Interviewer: What surface does the binder cover on this target, a rhodanese-like protein from Haliscomenobacter?

Designer: A mostly helical face, where arginines border a hydrophobic patch beside a loop carrying aromatic side chains. Structures and binding effects alike come from a prediction model's assessment of the interface, and none is measured.

Interviewer: The target sequence is: MNLDACEINRWELLRRQLNNLDQQHFQKLQHELPDAVVLDVRTLAEFEAEHLPAAIHMDYFGADLIEKMDALDKSKTYLVYCRSGRRSVRVCVLMRNSGFEKIYNLDGGMKMWV

The starting nanobody, our initial reference, is: QVKLEESGGGSVQTGGSLRLTCAASGRILKYYPVGWFRQAPGKEREFVSGIDGIFGSTGYADSVKGRFTISRDNAKNTVDLQMNSLKPEDTAIYYCAAGSNIDSNWSVEYFGYWGQGTQVTVSS

This is the structural model for those sequences.
């Protein structure tokens, strides 16, 4: 049960501080930066059903999420997505707070992908 | 190996104040939601207050808004609940709980780790 609207306002405030890309710009950056890492933060079931090419899976709900994040090379560029953008925004904020510098969020998630 | 311990409970008169502290080991509270819950005799455990790990945003049950304040100390790995203007209806065992994952939801089932509880008694 969500308690009030303060969490929604905080989510939007923090989302606005991220590098948010639509599909076109997300794809362009992936093409321009062949060493960029695409992170799929959806569930395993979502990932196995379909996912972006070469995506690495890091389940937002996973018990090992922090361990997986800590194992990542912080010098690389990360292109992060989930279904709707809700989970990926939180992962991007977590990564920024953990010393990652080059992080891009797929705004609106895979739901908007054509 | 996750351990949560509550402290700071006790007895006070109506209008008094208490400060509860939840100290954790085996879990870094800055990543996970932390909630305070309470249970009065014969009643179900109810949400009191919570703090989200990643965003740091706070939530309060309507019955305690304006009287209770939740805060976190990342260096000590503790979460506090400052309880002011206490009323007899605040009498309960207070439990600290930490989320099973980083997602915030204040329903009891989303918290995988619980303390043993600390008694708070507010007399007339």

Numbering each chain sequentially, without an antibody scheme, where do the binder's loops sit?

Designer: CDR1 lies against target Ile66 and Leu94. CDR2 covers the target's Arg10, Arg90 and Val93, while CDR3 reaches its Tyr60, Phe61 and Arg86.

Interviewer: What happens with Y31F in CDR1 and S107L in CDR3?

Designer: The candidate comes out far behind in the prediction. Binder Tyr31 rests against target Ile66 and Leu94, while Ser107 only grazes target Met1. Removing one hydroxyl and replacing a small polar residue with leucine leaves no reliable pose, and either substitution could be responsible.

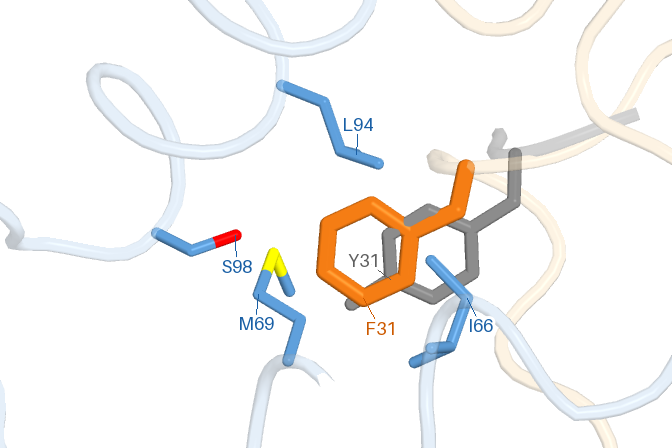
Y31F near target Ile66 and Leu94, with the old side chain gray, the new one orange and target residues blue. Throughout, dashed lines are the polar contacts of just the one model drawn; the discussion ignores those that don't recur across predictions.

Interviewer: And Y31E with S57L in CDR2?

Designer: Predicted affinity is much lower, with no dependable binding arrangement. Glutamate would bring charge to the target's hydrophobic Ile66 and Leu94, and leucine cannot make binder Ser57's hydrogen bond to target Glu7. Both are plausible costs.

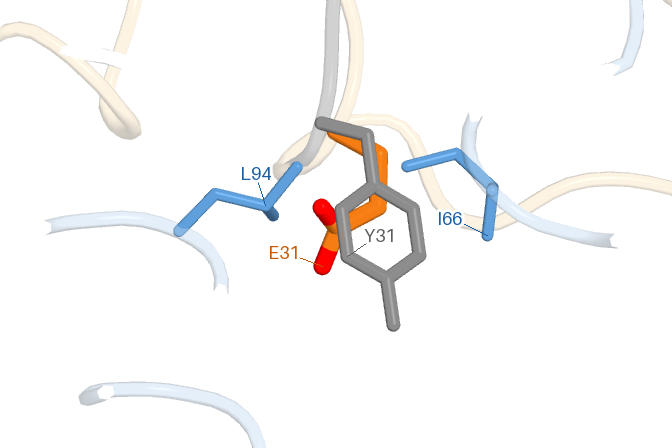
Y31E overlaid on the reference pose, beside target Ile66 and Leu94.

Interviewer: What about S57F alone?

Designer: It is predicted to impair binding. The hydrogen bond to target Glu7 gives way to contact with target Arg10, while binder Phe55 loses its packing against that arginine. The new ring may be crowding its neighbour.

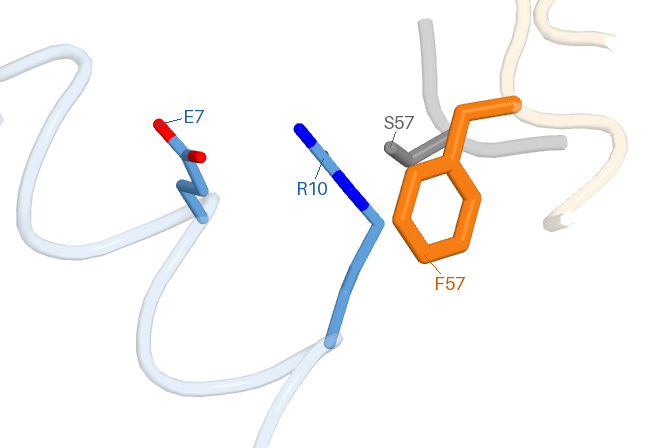
S57F with target Glu7 and Arg10.

Interviewer: How does S104L in CDR3 fare?

Designer: It comes out far ahead in the prediction and becomes the reference. Serine only brushes target Arg90, whereas leucine nestles against target Leu3 and Glu7 and forms a backbone-to-backbone hydrogen bond with target Asn2.

The binder also repositions. Its Arg27 gains a salt bridge to target Asp70, its Ile54 a backbone hydrogen bond with target Asn97, and its Trp106 a hydrogen bond to target Glu7, which Ser57 releases. The benefit may reflect this new seating as much as leucine's larger nonpolar surface.

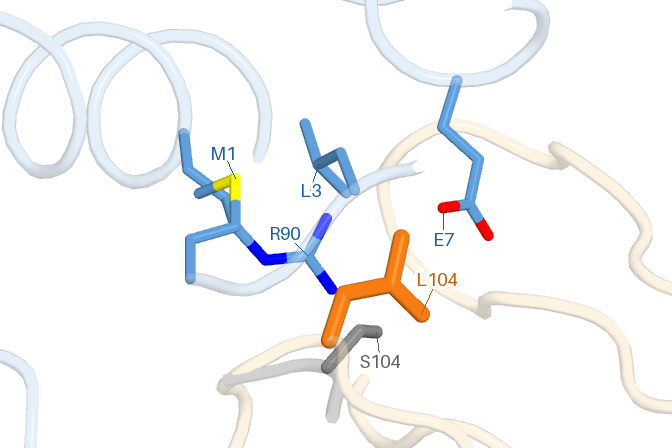
S104L among target Met1, Leu3, Glu7 and Arg90.

Interviewer: From there, what do Y32H and F55L do?

Designer: They are predicted to impair binding severely. In the reference, binder Tyr32 skims target Ile66, and Phe55 lies against the target's Trp11, Leu14, Arg90 and Val93, with a backbone hydrogen bond to its Arg10. Both replacements are smaller, but the candidate has no trustworthy pose to show which matters.

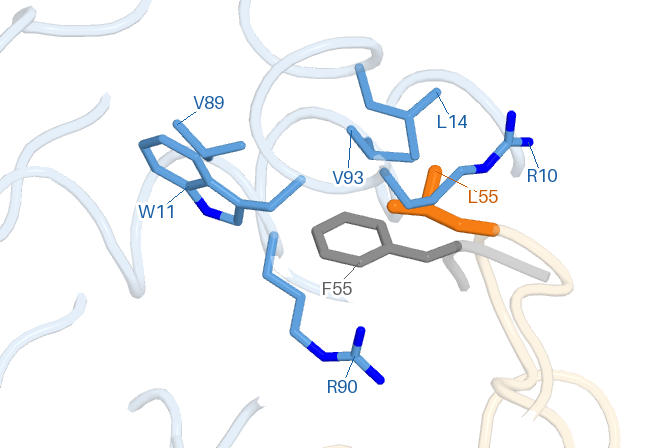
F55L overlaid on the reference pose, near target Arg10, Trp11, Leu14 and Val93.

Interviewer: And I54V with F55D, both in CDR2?

Designer: Predicted affinity is higher, so both carry forward. Binder Val54 keeps isoleucine's contacts with target Arg90, Val93 and Asn97, but not Leu94. Binder Asp55 gives up most of the ring's packing, still touches target Leu14, and forms a salt bridge with target Arg10.

That charge pairing plausibly outweighs the losses, although the substitutions aren't separated here. Elsewhere, binder Arg27 loses its salt bridge, and Leu104 lets go of target Asn2 and Leu3.

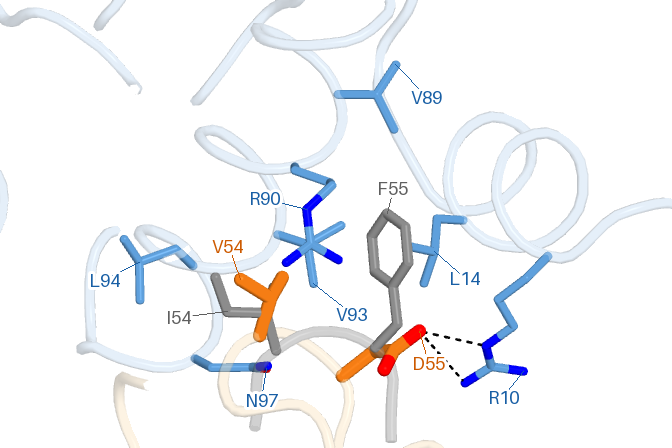
F55D and I54V with target Arg10, Leu14, Arg90, Val93 and Asn97.

Interviewer: What follows from D55Y with N101F in CDR3?

Designer: This pair falls far behind in the prediction, and the binder cannot be placed with confidence. Tyrosine removes the charge facing target Arg10, while phenylalanine adds bulk where binder Asn101 meets target Phe61. Either might upset the fit.

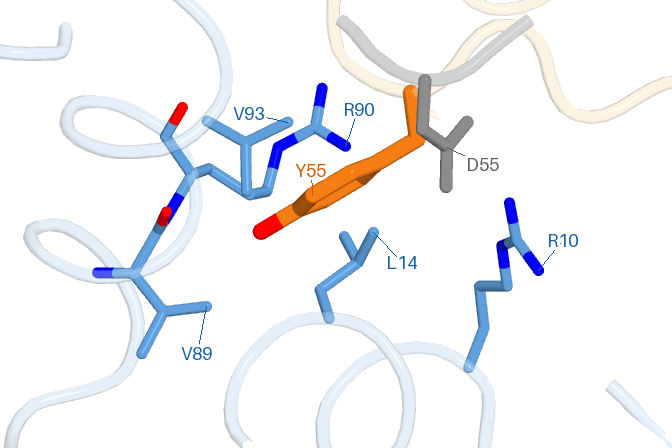
D55Y overlaid on the reference pose, near target Arg10, Leu14 and Val93.

Interviewer: How about N101T and D103E?

Designer: Together they are predicted to improve binding, giving a new reference. Binder Thr101 touches target Phe61, as asparagine does. Binder Glu103, like aspartate, hydrogen-bonds to target Tyr60, leans against Tyr60 and Phe61, and pairs with target Arg86. The unchanged contacts don't explain the gain. Glutamate's longer reach might help, but so might threonine's branched shape.

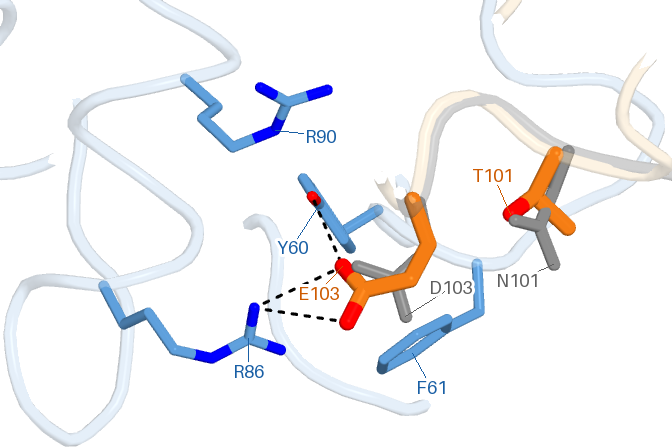
D103E and N101T with target Tyr60, Phe61 and Arg86.

Interviewer: What does D55L do by itself?

Designer: Predicted affinity is far lower. Leucine still touches target Leu14 but cannot form the salt bridge with target Arg10. The binder shifts, bringing its Phe47 against target Met1. This single substitution suggests that the charge at 55 is worth more than a similarly sized hydrophobic group.

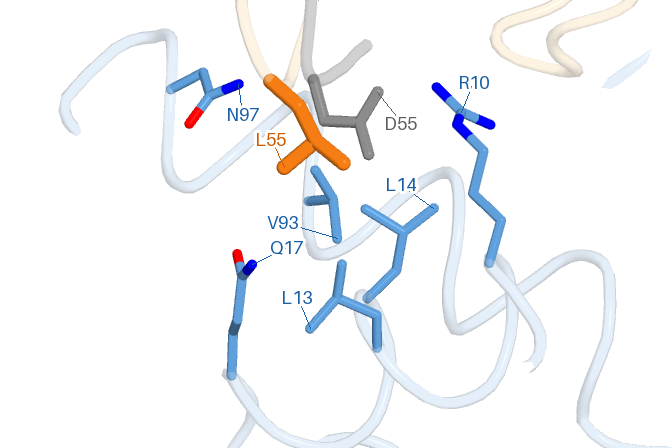
D55L near target Arg10, Leu14 and Val93.

Interviewer: And Y32W with D55Y?

Designer: In the prediction, that candidate ends up a long way behind. Binder Trp32 contacts target Ile66, as Tyr32 does. In a shifted pose, binder Tyr55 reaches the target's Trp11, Leu14, Arg90 and Val93, much like the original phenylalanine, but the Arg10 salt bridge is gone. Broader packing apparently doesn't replace it, though tryptophan may share the blame.

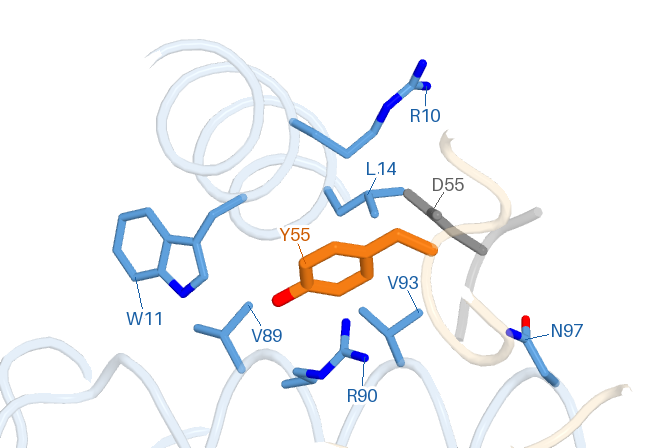
D55Y with target Arg10, Trp11, Leu14, Arg90 and Val93.

Interviewer: What is the effect of E103S?

Designer: It is predicted to impair binding sharply. Serine keeps contact with target Phe61 but loses the salt bridge to target Arg86 and both the hydrogen bond and packing with target Tyr60. It is probably too short, as well as lacking the charge this site favors.

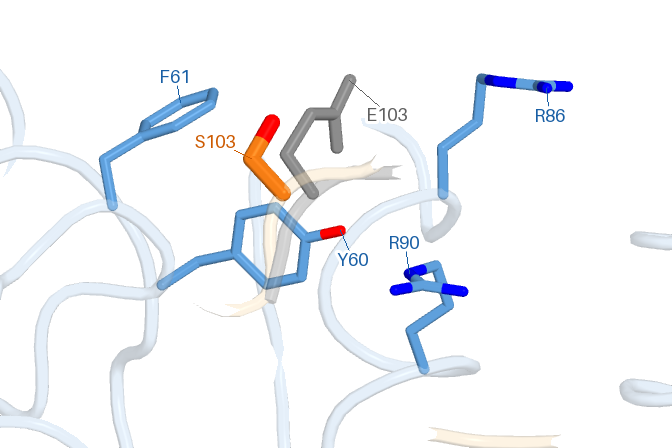
E103S with target Tyr60, Phe61 and Arg86.

Interviewer: And next door, I102L?

Designer: Predicted affinity is much lower. Both isomers sit against target Tyr60, Leu65 and Leu94 and make a backbone hydrogen bond with target Arg90. The candidate even regains the binder Arg27 bridge to target Asp70, and binder Tyr31 reaches target Met69. These contacts don't account for the drop; perhaps isoleucine's branching near the backbone suits the pocket or steadies the loop.

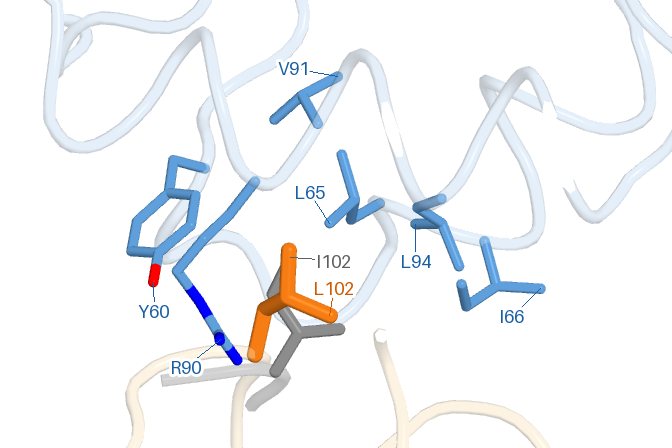
I102L among target Tyr60, Leu65, Arg90 and Leu94.

Interviewer: How do Y31H and T101L compare with the reference?

Designer: They come out far behind in the prediction, which settles on no convincing pose. Histidine offers target Ile66 and Leu94 a smaller, more polar ring than tyrosine, and leucine is bulkier than threonine beside target Phe61. Their effects can't be disentangled.

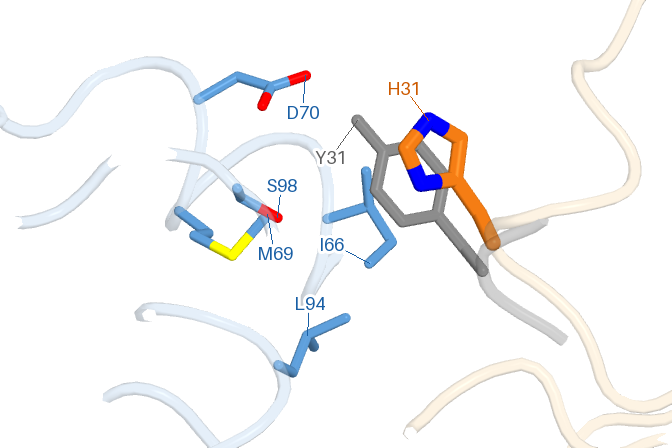
Y31H overlaid on the reference pose, near target Ile66, Met69 and Leu94.

Interviewer: What about V54L and S57K?

Designer: The combination is predicted to impair binding greatly. Binder Leu54 trades target Val93 for Leu94, keeping its contacts with Arg90 and Asn97. Binder Lys57 stays against target Arg10, like serine, and adds a salt bridge to target Glu7, while binder Tyr31 gains target Met69. The additions don't explain the outcome. Losing Val93 could hurt, as could placing positive charge beside Arg10.

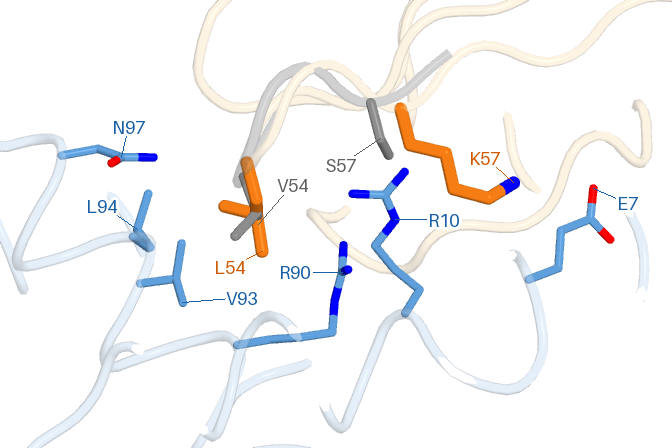
V54L and S57K with target Glu7, Arg10, Val93 and Leu94.

Interviewer: And S57P?

Designer: Predicted affinity is lower. Proline keeps serine's contact with target Arg10, and binder Asp55 adds a backbone hydrogen bond to that arginine, so the contacts offer no clear cause. Proline may constrain the loop unfavorably.

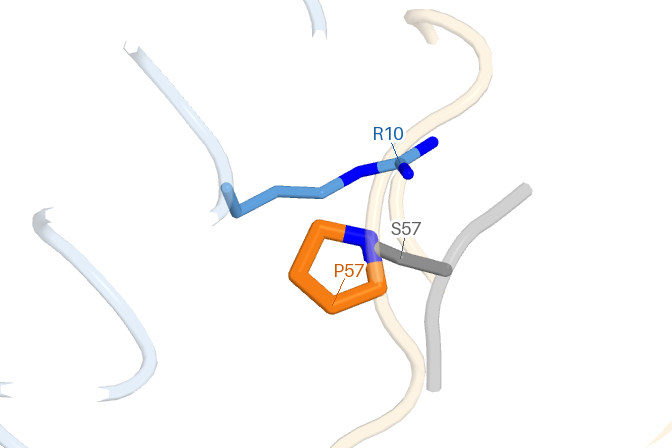
S57P beside target Arg10.

Interviewer: What happens with T101V and E103R?

Designer: The candidate lands far behind in the prediction, without a credible pose. Valine is close in shape to the threonine touching target Phe61, whereas arginine reverses the charge that pairs with target Arg86. Repulsion is the likelier explanation, though valine isn't assessed alone.

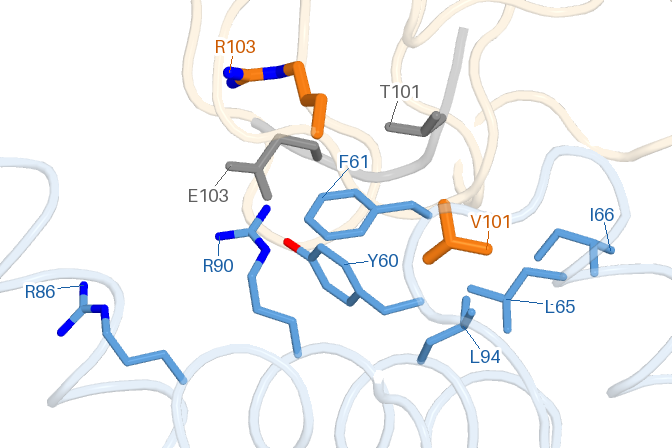
E103R and T101V overlaid on the reference pose, near target Tyr60, Phe61 and Arg86.

Interviewer: Which design is best overall?

Designer: The reference carrying I54V, F55D, N101T, D103E and S104L. Its modelled interface is confident, and its predicted affinity is far higher than the starting nanobody's.

Its sequence is: QVKLEESGGGSVQTGGSLRLTCAASGRILKYYPVGWFRQAPGKEREFVSGIDGVDGSTGYADSVKGRFTISRDNAKNTVDLQMNSLKPEDTAIYYCAAGSTIELNWSVEYFGYWGQGTQVTVSS

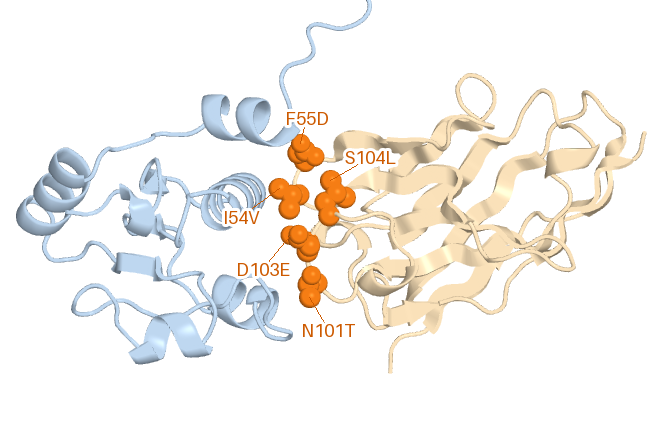
The final complex, with the target pale blue, the binder pale orange and side chains that differ from the start as orange spheres.

Interviewer: So what does this target want from a binder?

Designer: The predictions favor acidic side chains facing its arginines: binder Asp52 with target Arg90, Asp55 with Arg10, and Glu103 with Arg86, that glutamate also hydrogen-bonding to target Tyr60.

Alongside those charges, they favor closely fitted nonpolar groups: binder Ile102 against target Tyr60, Leu65 and Leu94, and Val54 against target Val93. Binder Tyr31 and Tyr32 cover target Ile66, and compact Thr101 meets target Phe61, though substitutions at 31, 32, 54 and 101 only ever come in pairs. Leucine is preferred over serine at binder position 104, even though its initial contacts don't persist.

The predictions argue against removing the negative charge at binder positions 55 or 103, exchanging Ile102 for leucine, or replacing Ser57 with phenylalanine or proline. They also caution against judging by added contacts, since several candidates gain them and still come out behind.